# Reading a minibinder's interface with DivIVA

The binder covers a patch of DivIVA from Mycolicibacterium gilvum where a partly hydrophobic helical face meets a stretch of loop.

Target sequence: MSDGAVTAEYLRNFVFDKPSFGKRGYNEKAVADFVALCARRLDGRGHLTAADVRNVRFNKPPLGRRGYDDAQVDQLLTEIATAIDKLDA

Starting 75-residue minibinder: EIEITLTKKDENVLEAIKDFIKSGAKLIAFTLDDETYIVHFKGPPKDNTLTGISISPETEEKEKVRIKIVDLLNQ

Predicted starting complex, target first:
């Protein structure tokens, strides 16, 4: 559990932080929809690759909204990519 | 085939696309009008147009996509 095997269930229950004051972060829906694809892959479905996860970029949220913290999202994506690598090993 | 036209009103998407192009990344996820597009590009832009394959976030169905950036020629 503490070793942080990233599973589909972990991703479905993940709660993102808002970015620091003055930062907009990543678009919430874009991140959520992409992470849902990651979860599908971790369930043994879909075609998303670790390279896809490592290469993805997100737009900013609409004006007047704060998205998800970009550093937190980037860290999660790294963990997801590692988990997908293990599936393909 | 999906065709998306971005203008100056879509600045939050345009900035991401421009940064994406400069970085050489191959995949972008962006939301436009509450629709999420996950696009794997096939190559560098040509004539302010990017082409690639979109992946439906709901079904993973793949579809060709063309993104035209009307205001890249602007001042």
């Amino acid at each position: 559990m503490s070793d942080g095997a990233v599973t589909a269930e972990y991703l479905r229950n993940f709660v993102f932080d808002k970015p620091s004051f003055g930062k907009r972060g990543y678009n919430e829906k874009a991140v959520a929809d992409f992470v849902a694809l990651c979860a599908r892959r971790l369930d043994g479905r879909g075609h998303l690759t670790a390279a896809d996860v490592r290469n993805v970029r997100f737009n900013k949220p609409p004006l007047g909204r704060r998205g998800y913290d970009d550093a937190q999202v980037d860290q999660l994506l790294t963990e997801i990519a590692t988990a997908i690598d293990k599936l393909d090993a | 085939e999906i065709e998306i036209t971005l203008t100056k009103k879509d600045e939050n998407v345009l900035e991401a696309i421009k940064d994406f192009i400069k970085s050489g990344a191959k995949l972008i996820a962006f939301t436009l009008d509450d629709e999420t597009y996950i696009v794997h590009f096939k190559g560098p832009p040509k004539d302010n147009t990017l082409t690639g394959i979109s992946i439906s976030p709901e079904t993973e169905e793949k579809e060709k996509v063309r993104i035209k950036i009307v205001d890249l020629l602007n001042q």

The binder's second strand pairs with the loop's backbone at target Arg57 and Asn59, while its sheet covers target Asp33, Phe34 and Leu37. All structures and outcomes here come from computer prediction rather than measurement. Every mutation is in the binder, and each variant is built on and compared with the best design so far, called the reference.

## Alanine in place of Phe20, valine in place of Thr31, arginine in place of His40

Do these mutations improve, impair or maintain binding?

Prediction: They likely improve it, and this variant becomes the reference.

Binder Arg40 forms a salt bridge with target Asp52, which histidine only grazed, and Ala20 settles against target Arg57. Val31 trades threonine's side-chain hydrogen bonds for packing on target Asn27 and Ala30. The new charge pair plausibly helps, though no mutation is tested alone.

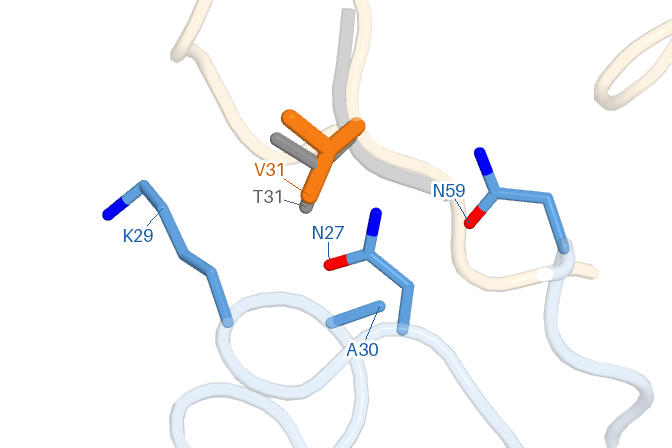
Valine (orange) in place of Thr31 (gray), with target Asn27, Lys29, Ala30 and Asn59 (blue). Here and below, any dashes link polar atoms that lie close in one sampled model; the text follows the consensus of the predictions, so the two can differ.

## Aspartate in place of Asn12, threonine in place of Val31, aspartate in place of Glu60

Is this variant an improvement or a regression?

Prediction: Neither; it performs on par, and the reference stays.

The shorter Asp60 loses glutamate's salt bridge to target Arg40. Asp12 shifts its hydrogen bond from the target's Lys60 backbone to Asn59, and Thr31 exchanges packing for a hydrogen bond to target Asn27. Gains and losses may cancel.

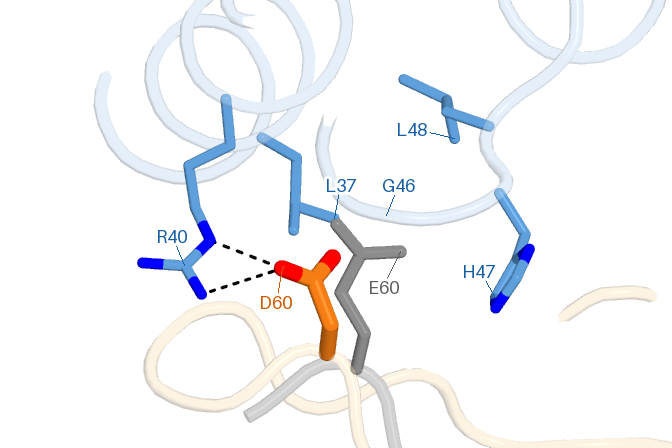
Aspartate in place of Glu60, with target Leu37, Arg40 and Gly46.

## Isoleucine in place of Glu15, leucine in place of Glu35

Would you expect these mutations to help engage the target?

Prediction: No, engagement seems unaffected, so neither is kept.

The glutamates only brush target Lys60 and Lys29, respectively. Their hydrophobic replacements find nothing substantial to bury themselves against.

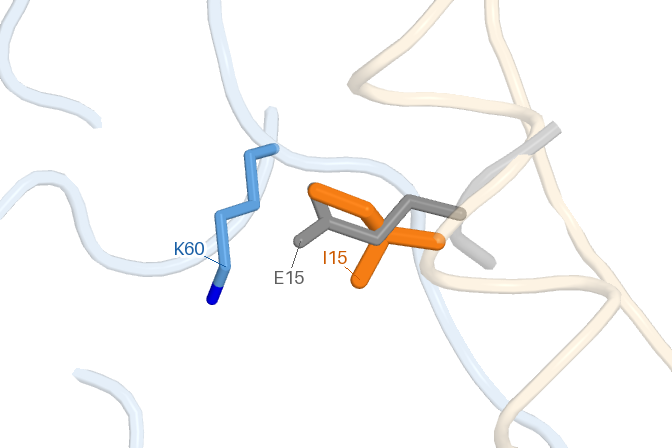
Isoleucine in place of Glu15, with target Lys60.

## Aspartate in place of Glu35, tyrosine in place of Arg40

Does this variant bind more tightly than the reference?

Prediction: No, binding is essentially unchanged, and the reference holds.

Tyr40 replaces the salt bridge to target Asp52 with a hydrogen bond and packing, suggesting that a neutral donor can serve here too. Asp35 gives up only a marginal contact.

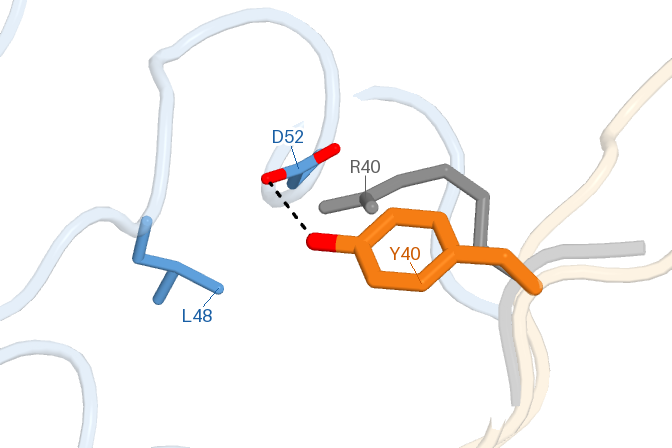
Tyrosine in place of Arg40, with target Leu48 and Asp52.

## Tyrosine in place of Ala16, methionine in place of Ile28

Is it fair to say this variant outperforms the reference?

Prediction: No; it underperforms and is dropped.

Alanine in the binder's helix rests on target Asn59, whereas tyrosine spreads across target Arg57, Phe58 and Asn59. However, binder Ala20 and Ser23 lose their hold on Arg57, so the ring may displace useful neighbours. Met28 stays peripheral, like isoleucine.

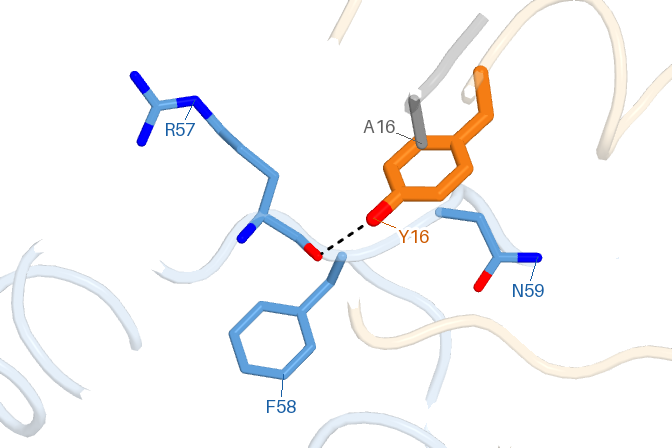
Tyrosine in place of Ala16, with target Arg57, Phe58 and Asn59.

## Phenylalanine in place of Leu27, leucine in place of Phe30

Is binding improved, impaired or maintained?

Prediction: It is likely impaired, so the reference stands.

Phe27 keeps leucine's contacts with target Phe34, Asp52 and Val56, reaching Leu48 but leaving Asn55. Leu30 still lies against target Asn59. Binder Ala20 and Ala25 each lose a contact, perhaps because the rigid ring shifts the fit, although the smaller Leu30 could also be responsible.

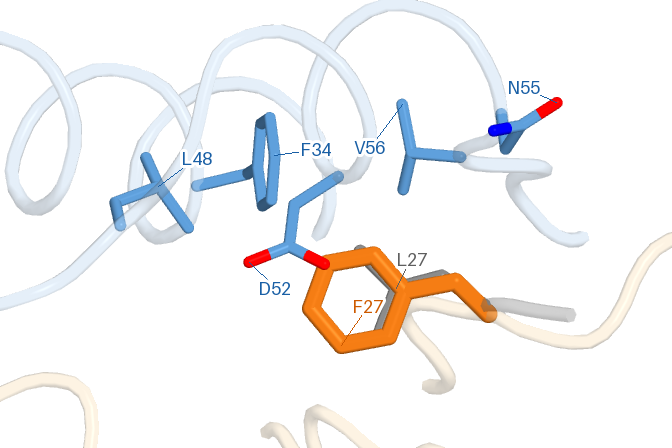
Phenylalanine in place of Leu27, with target Phe34, Leu48, Asp52 and Val56.

## Threonine in place of Asn12, methionine in place of Leu27

For binding, is this a step forward or back?

Prediction: A step forward, making this the new reference.

Asn12 bonded to the target's Lys60 backbone; Thr12 packs against that residue and hydrogen-bonds to target Asn59. Met27 retains leucine's contacts with target Phe34, Asp52 and Val56, and its flexible chain may suit this hydrophobic spot. Either mutation could account for the gain.

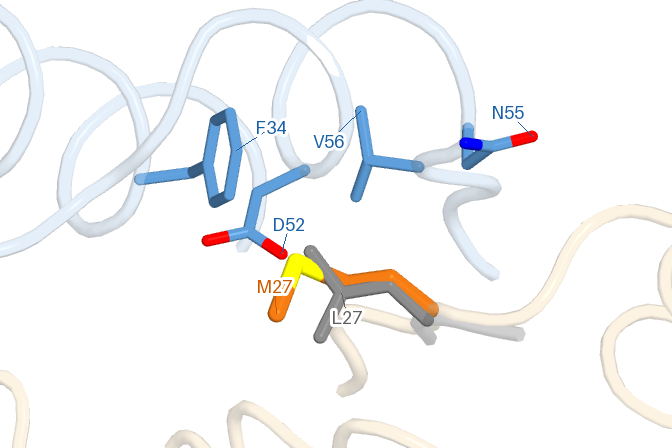
Methionine in place of Leu27, with target Phe34, Asp52 and Val56.

## Phenylalanine in place of Ala29, phenylalanine in place of Asp34, aspartate in place of Thr36

Should these mutations help the binder engage DivIVA?

Prediction: No, they should hinder it greatly, and all are discarded.

Ala29, in the paired strand, nestles against target Phe34 and Phe58. Phenylalanine touches more residues but loses the backbone bond to target Asn59, and binder Met27 and Ile38 come away from target Phe34, suggesting crowding. Asp36 gains a salt bridge to target Lys29 but puts like charge beside target Asp33, where threonine made a hydrogen bond. Binder position 34 remains marginal.

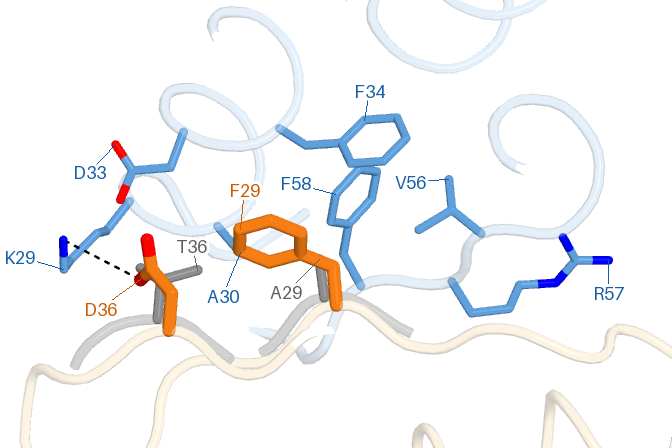
Phenylalanine in place of Ala29 and aspartate in place of Thr36, with target Lys29, Asp33, Phe34 and Phe58.

## Isoleucine in place of Thr12, leucine in place of Ala29

Does this variant hold the target more tightly?

Prediction: No; binding is much weaker, and the reference remains.

Leu29 keeps both backbone bonds, yet binder Met27 and Ile38 again lose target Phe34. The repetition suggests that bulk here wedges the sheet away. Ile12 also forfeits threonine's hydrogen bond to target Asn59, and binder Glu15 loses a salt bridge to target Lys60.

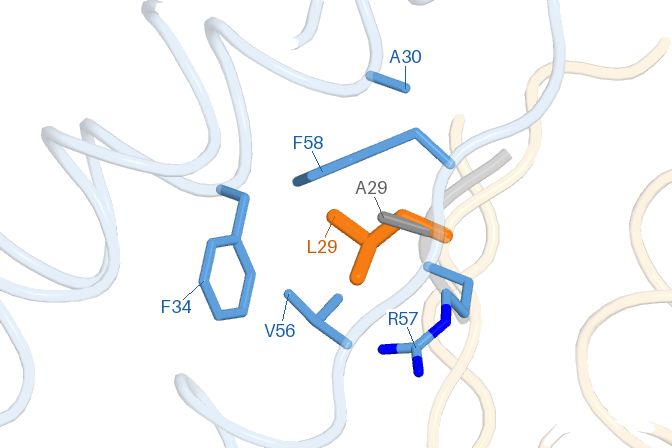
Leucine in place of Ala29, with target Ala30, Phe34, Val56 and Phe58.

## Lysine in place of Asp19, tryptophan in place of Ile28

Would it be accurate to say this variant beats the reference?

Prediction: No; it falls far short and is set aside.

Asp19 had no lasting target contact, but lysine brings positive charge near target Lys60, and binder Glu15 loses its bridge there. Trp28 only skims target Val56 and Arg57, as isoleucine did, yet neighbouring binder Ala29 loses its backbone bond to target Asn59. Repulsion and strand distortion are both plausible.

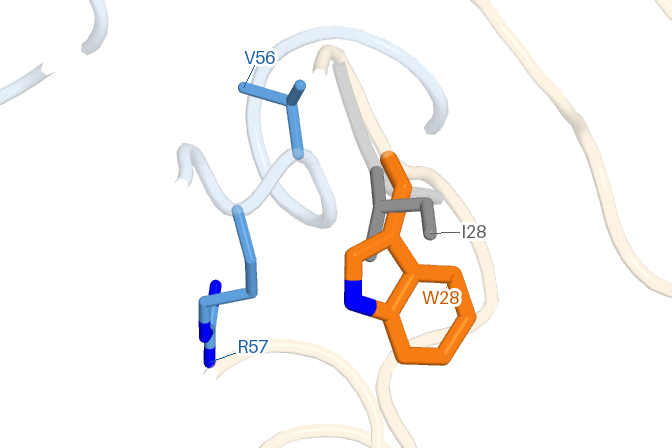
Tryptophan in place of Ile28, with target Val56 and Arg57.

## Lysine in place of Glu58, glutamate in place of Lys62

Do these charge reversals strengthen, weaken or preserve binding?

Prediction: They likely strengthen it, and the variant becomes the reference.

Neither new side chain makes much contact. The backbone hydrogen bond to target Arg40 passes from binder position 58 to Pro57, while binder Ile55 gains target Leu37 and binder Glu60 gains target Arg45. The benefit therefore seems indirect, perhaps from this edge resettling.

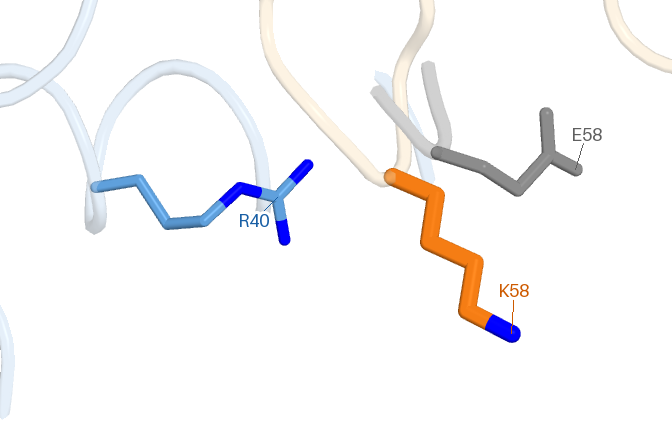
Lysine in place of Glu58, with target Arg40.

## Serine in place of Ala25, alanine in place of Lys26, asparagine in place of Phe30

Is this an improvement or a regression in binding?

Prediction: A large regression, so the reference is retained.

The variant has no reliably modelled position on the target, leaving its contacts unknown. Previously, Ala25 rested on target Asn55 and Arg57, Lys26 grazed Asn55, and Phe30 lay against target Asn59. Making two packing residues polar might undermine the paired strand.

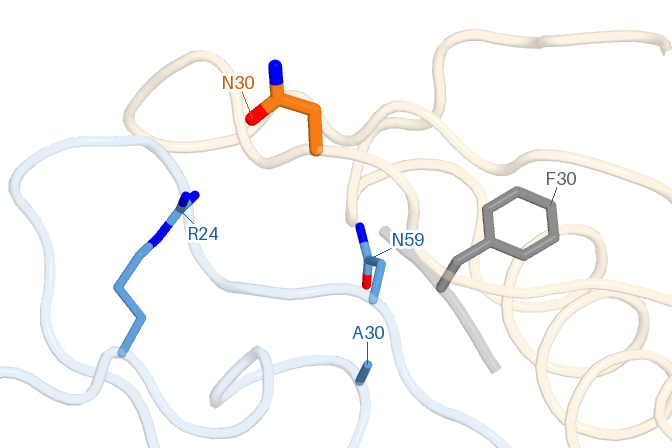
Asparagine in place of Phe30, overlaid on the reference's pose, with target Arg24, Ala30 and Asn59.

## Tryptophan in place of Ala16, glutamate in place of Ala25, aspartate in place of Ala29

Would you expect these mutations to aid engagement?

Prediction: No, they should hinder it severely, and none is kept.

Again, no trustworthy arrangement emerges. All three alanines sat directly against the target. Asp29 would bury a charge beside target Phe34 and Phe58, while Trp16 and Glu25 might crowd the target loop; their contributions cannot be separated.

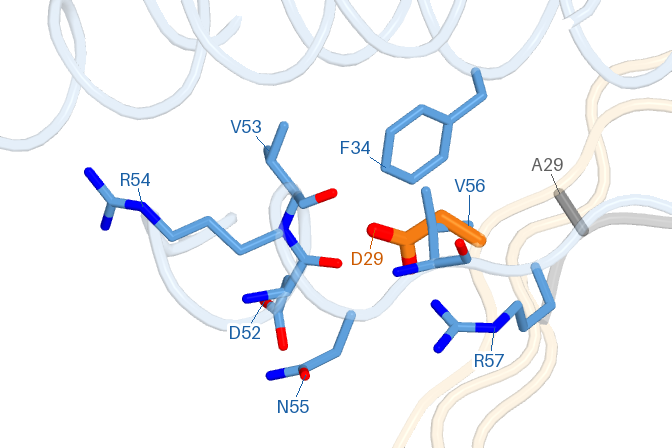
Aspartate in place of Ala29, overlaid on the reference's pose, with target Phe34, Val56 and Arg57.

## Leucine in place of Glu15, histidine in place of Ser56

Does this variant bind more tightly?

Prediction: No, binding is about the same, and the reference stays.

Leu15 gives up the salt bridge to target Lys60, which therefore looks dispensable. His56, like serine, only brushes target Leu37.

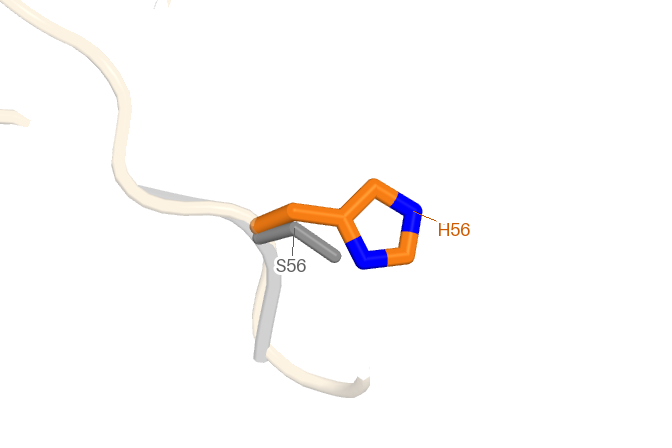
Histidine in place of Ser56, with no target residue near enough to draw.

## Valine in place of Ile28, isoleucine in place of Thr51

Is it fair to say this variant binds better than the reference?

Prediction: No; it performs on par and is not adopted.

Val28 preserves isoleucine's strand-friendly branched shape and faint contact with target Val56 and Arg57. Position 51 has no persistent target contact with either side chain.

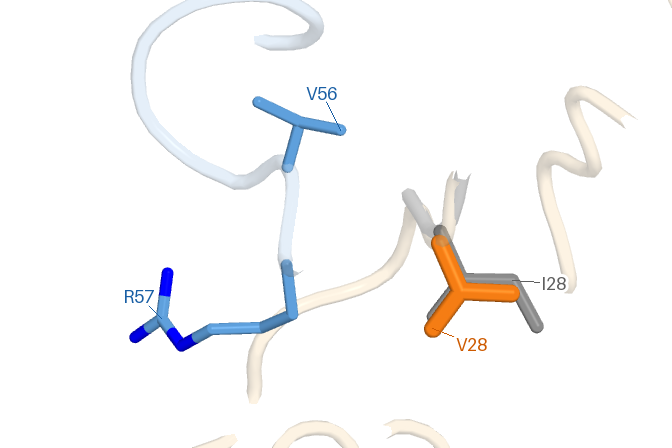
Valine in place of Ile28, with target Val56 and Arg57.

## Asparagine in place of Asp10, glutamate in place of Asp71

Do these mutations improve, impair or maintain binding?

Prediction: They likely maintain it, leaving the reference unchanged.

Both are conservative swaps in binder loops that make no lasting target contact before or after.

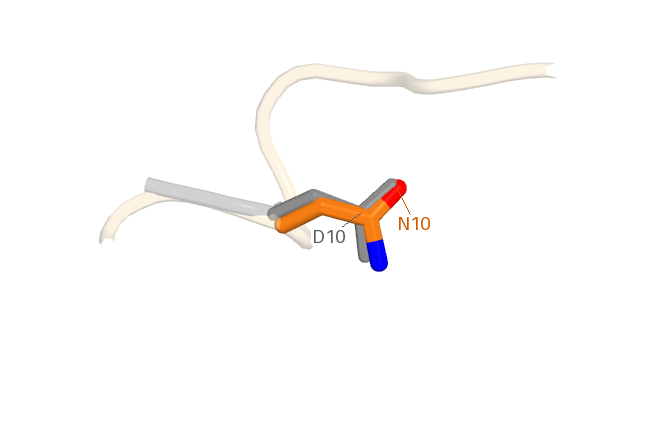
Asparagine in place of Asp10, with no target residue near enough to draw.

## Valine in place of Ile28, glycine in place of Asp34, asparagine in place of Ser54

Is this variant an advance or a setback?

Prediction: Neither; binding is comparable, and the reference holds.

Val28 and Gly34 remain at the fringe, like their predecessors, and position 54 stays clear of the target. Binder Glu60 loses its packing against target Arg45 without evident cost.

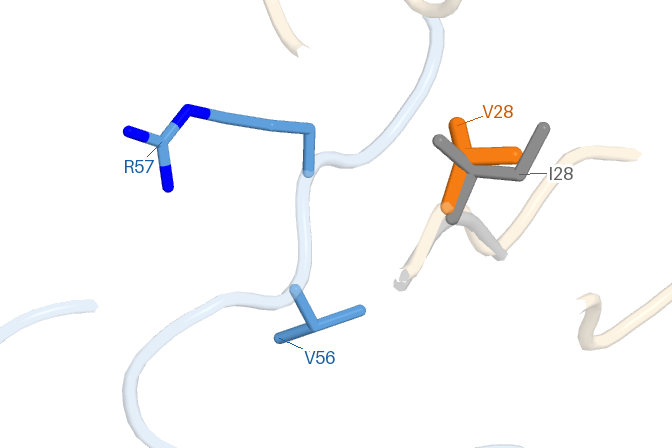
Valine in place of Ile28, with target Val56 and Arg57.

## What DivIVA wants from a binder

The best design carries Thr12, Ala20, Met27, Val31, Arg40, Lys58 and Glu62. It has a confidently modelled interface and is predicted to bind far better than the starting design.

Final sequence: EIEITLTKKDETVLEAIKDAIKSGAKMIAFVLDDETYIVRFKGPPKDNTLTGISISPKTEEEEKVRIKIVDLLNQ

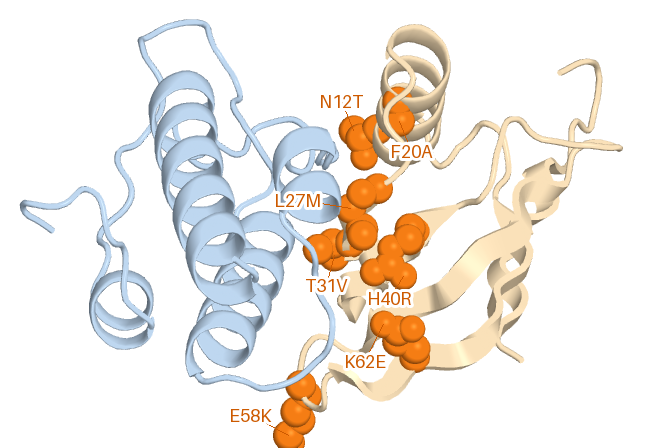
The final complex, with the target pale blue, the binder pale orange and mutated side chains as orange spheres.

The predictions favor a binder strand paired with target Arg57 and Asn59, with small Ala29 letting Met27 and Ile38 reach target Phe34. They also favor keeping Phe30 and the alanines at binder positions 16, 20 and 25 against the target loop.

Around that core, the favored design offers hydrogen-bonding partners: binder Thr12 for target Asn59, Thr36 for target Asp33, and arginine or tyrosine at 40 for target Asp52. Binder Glu60 pairs with target Arg40 and Arg45, though salt bridges at the rim appear negotiable.

Although mutations are always tested in combination, the predictions argue against bulk or charge at binder position 29, large rings at 16, 27 or 28, a polar residue at 30, and like charges facing target Asp33 or Lys60.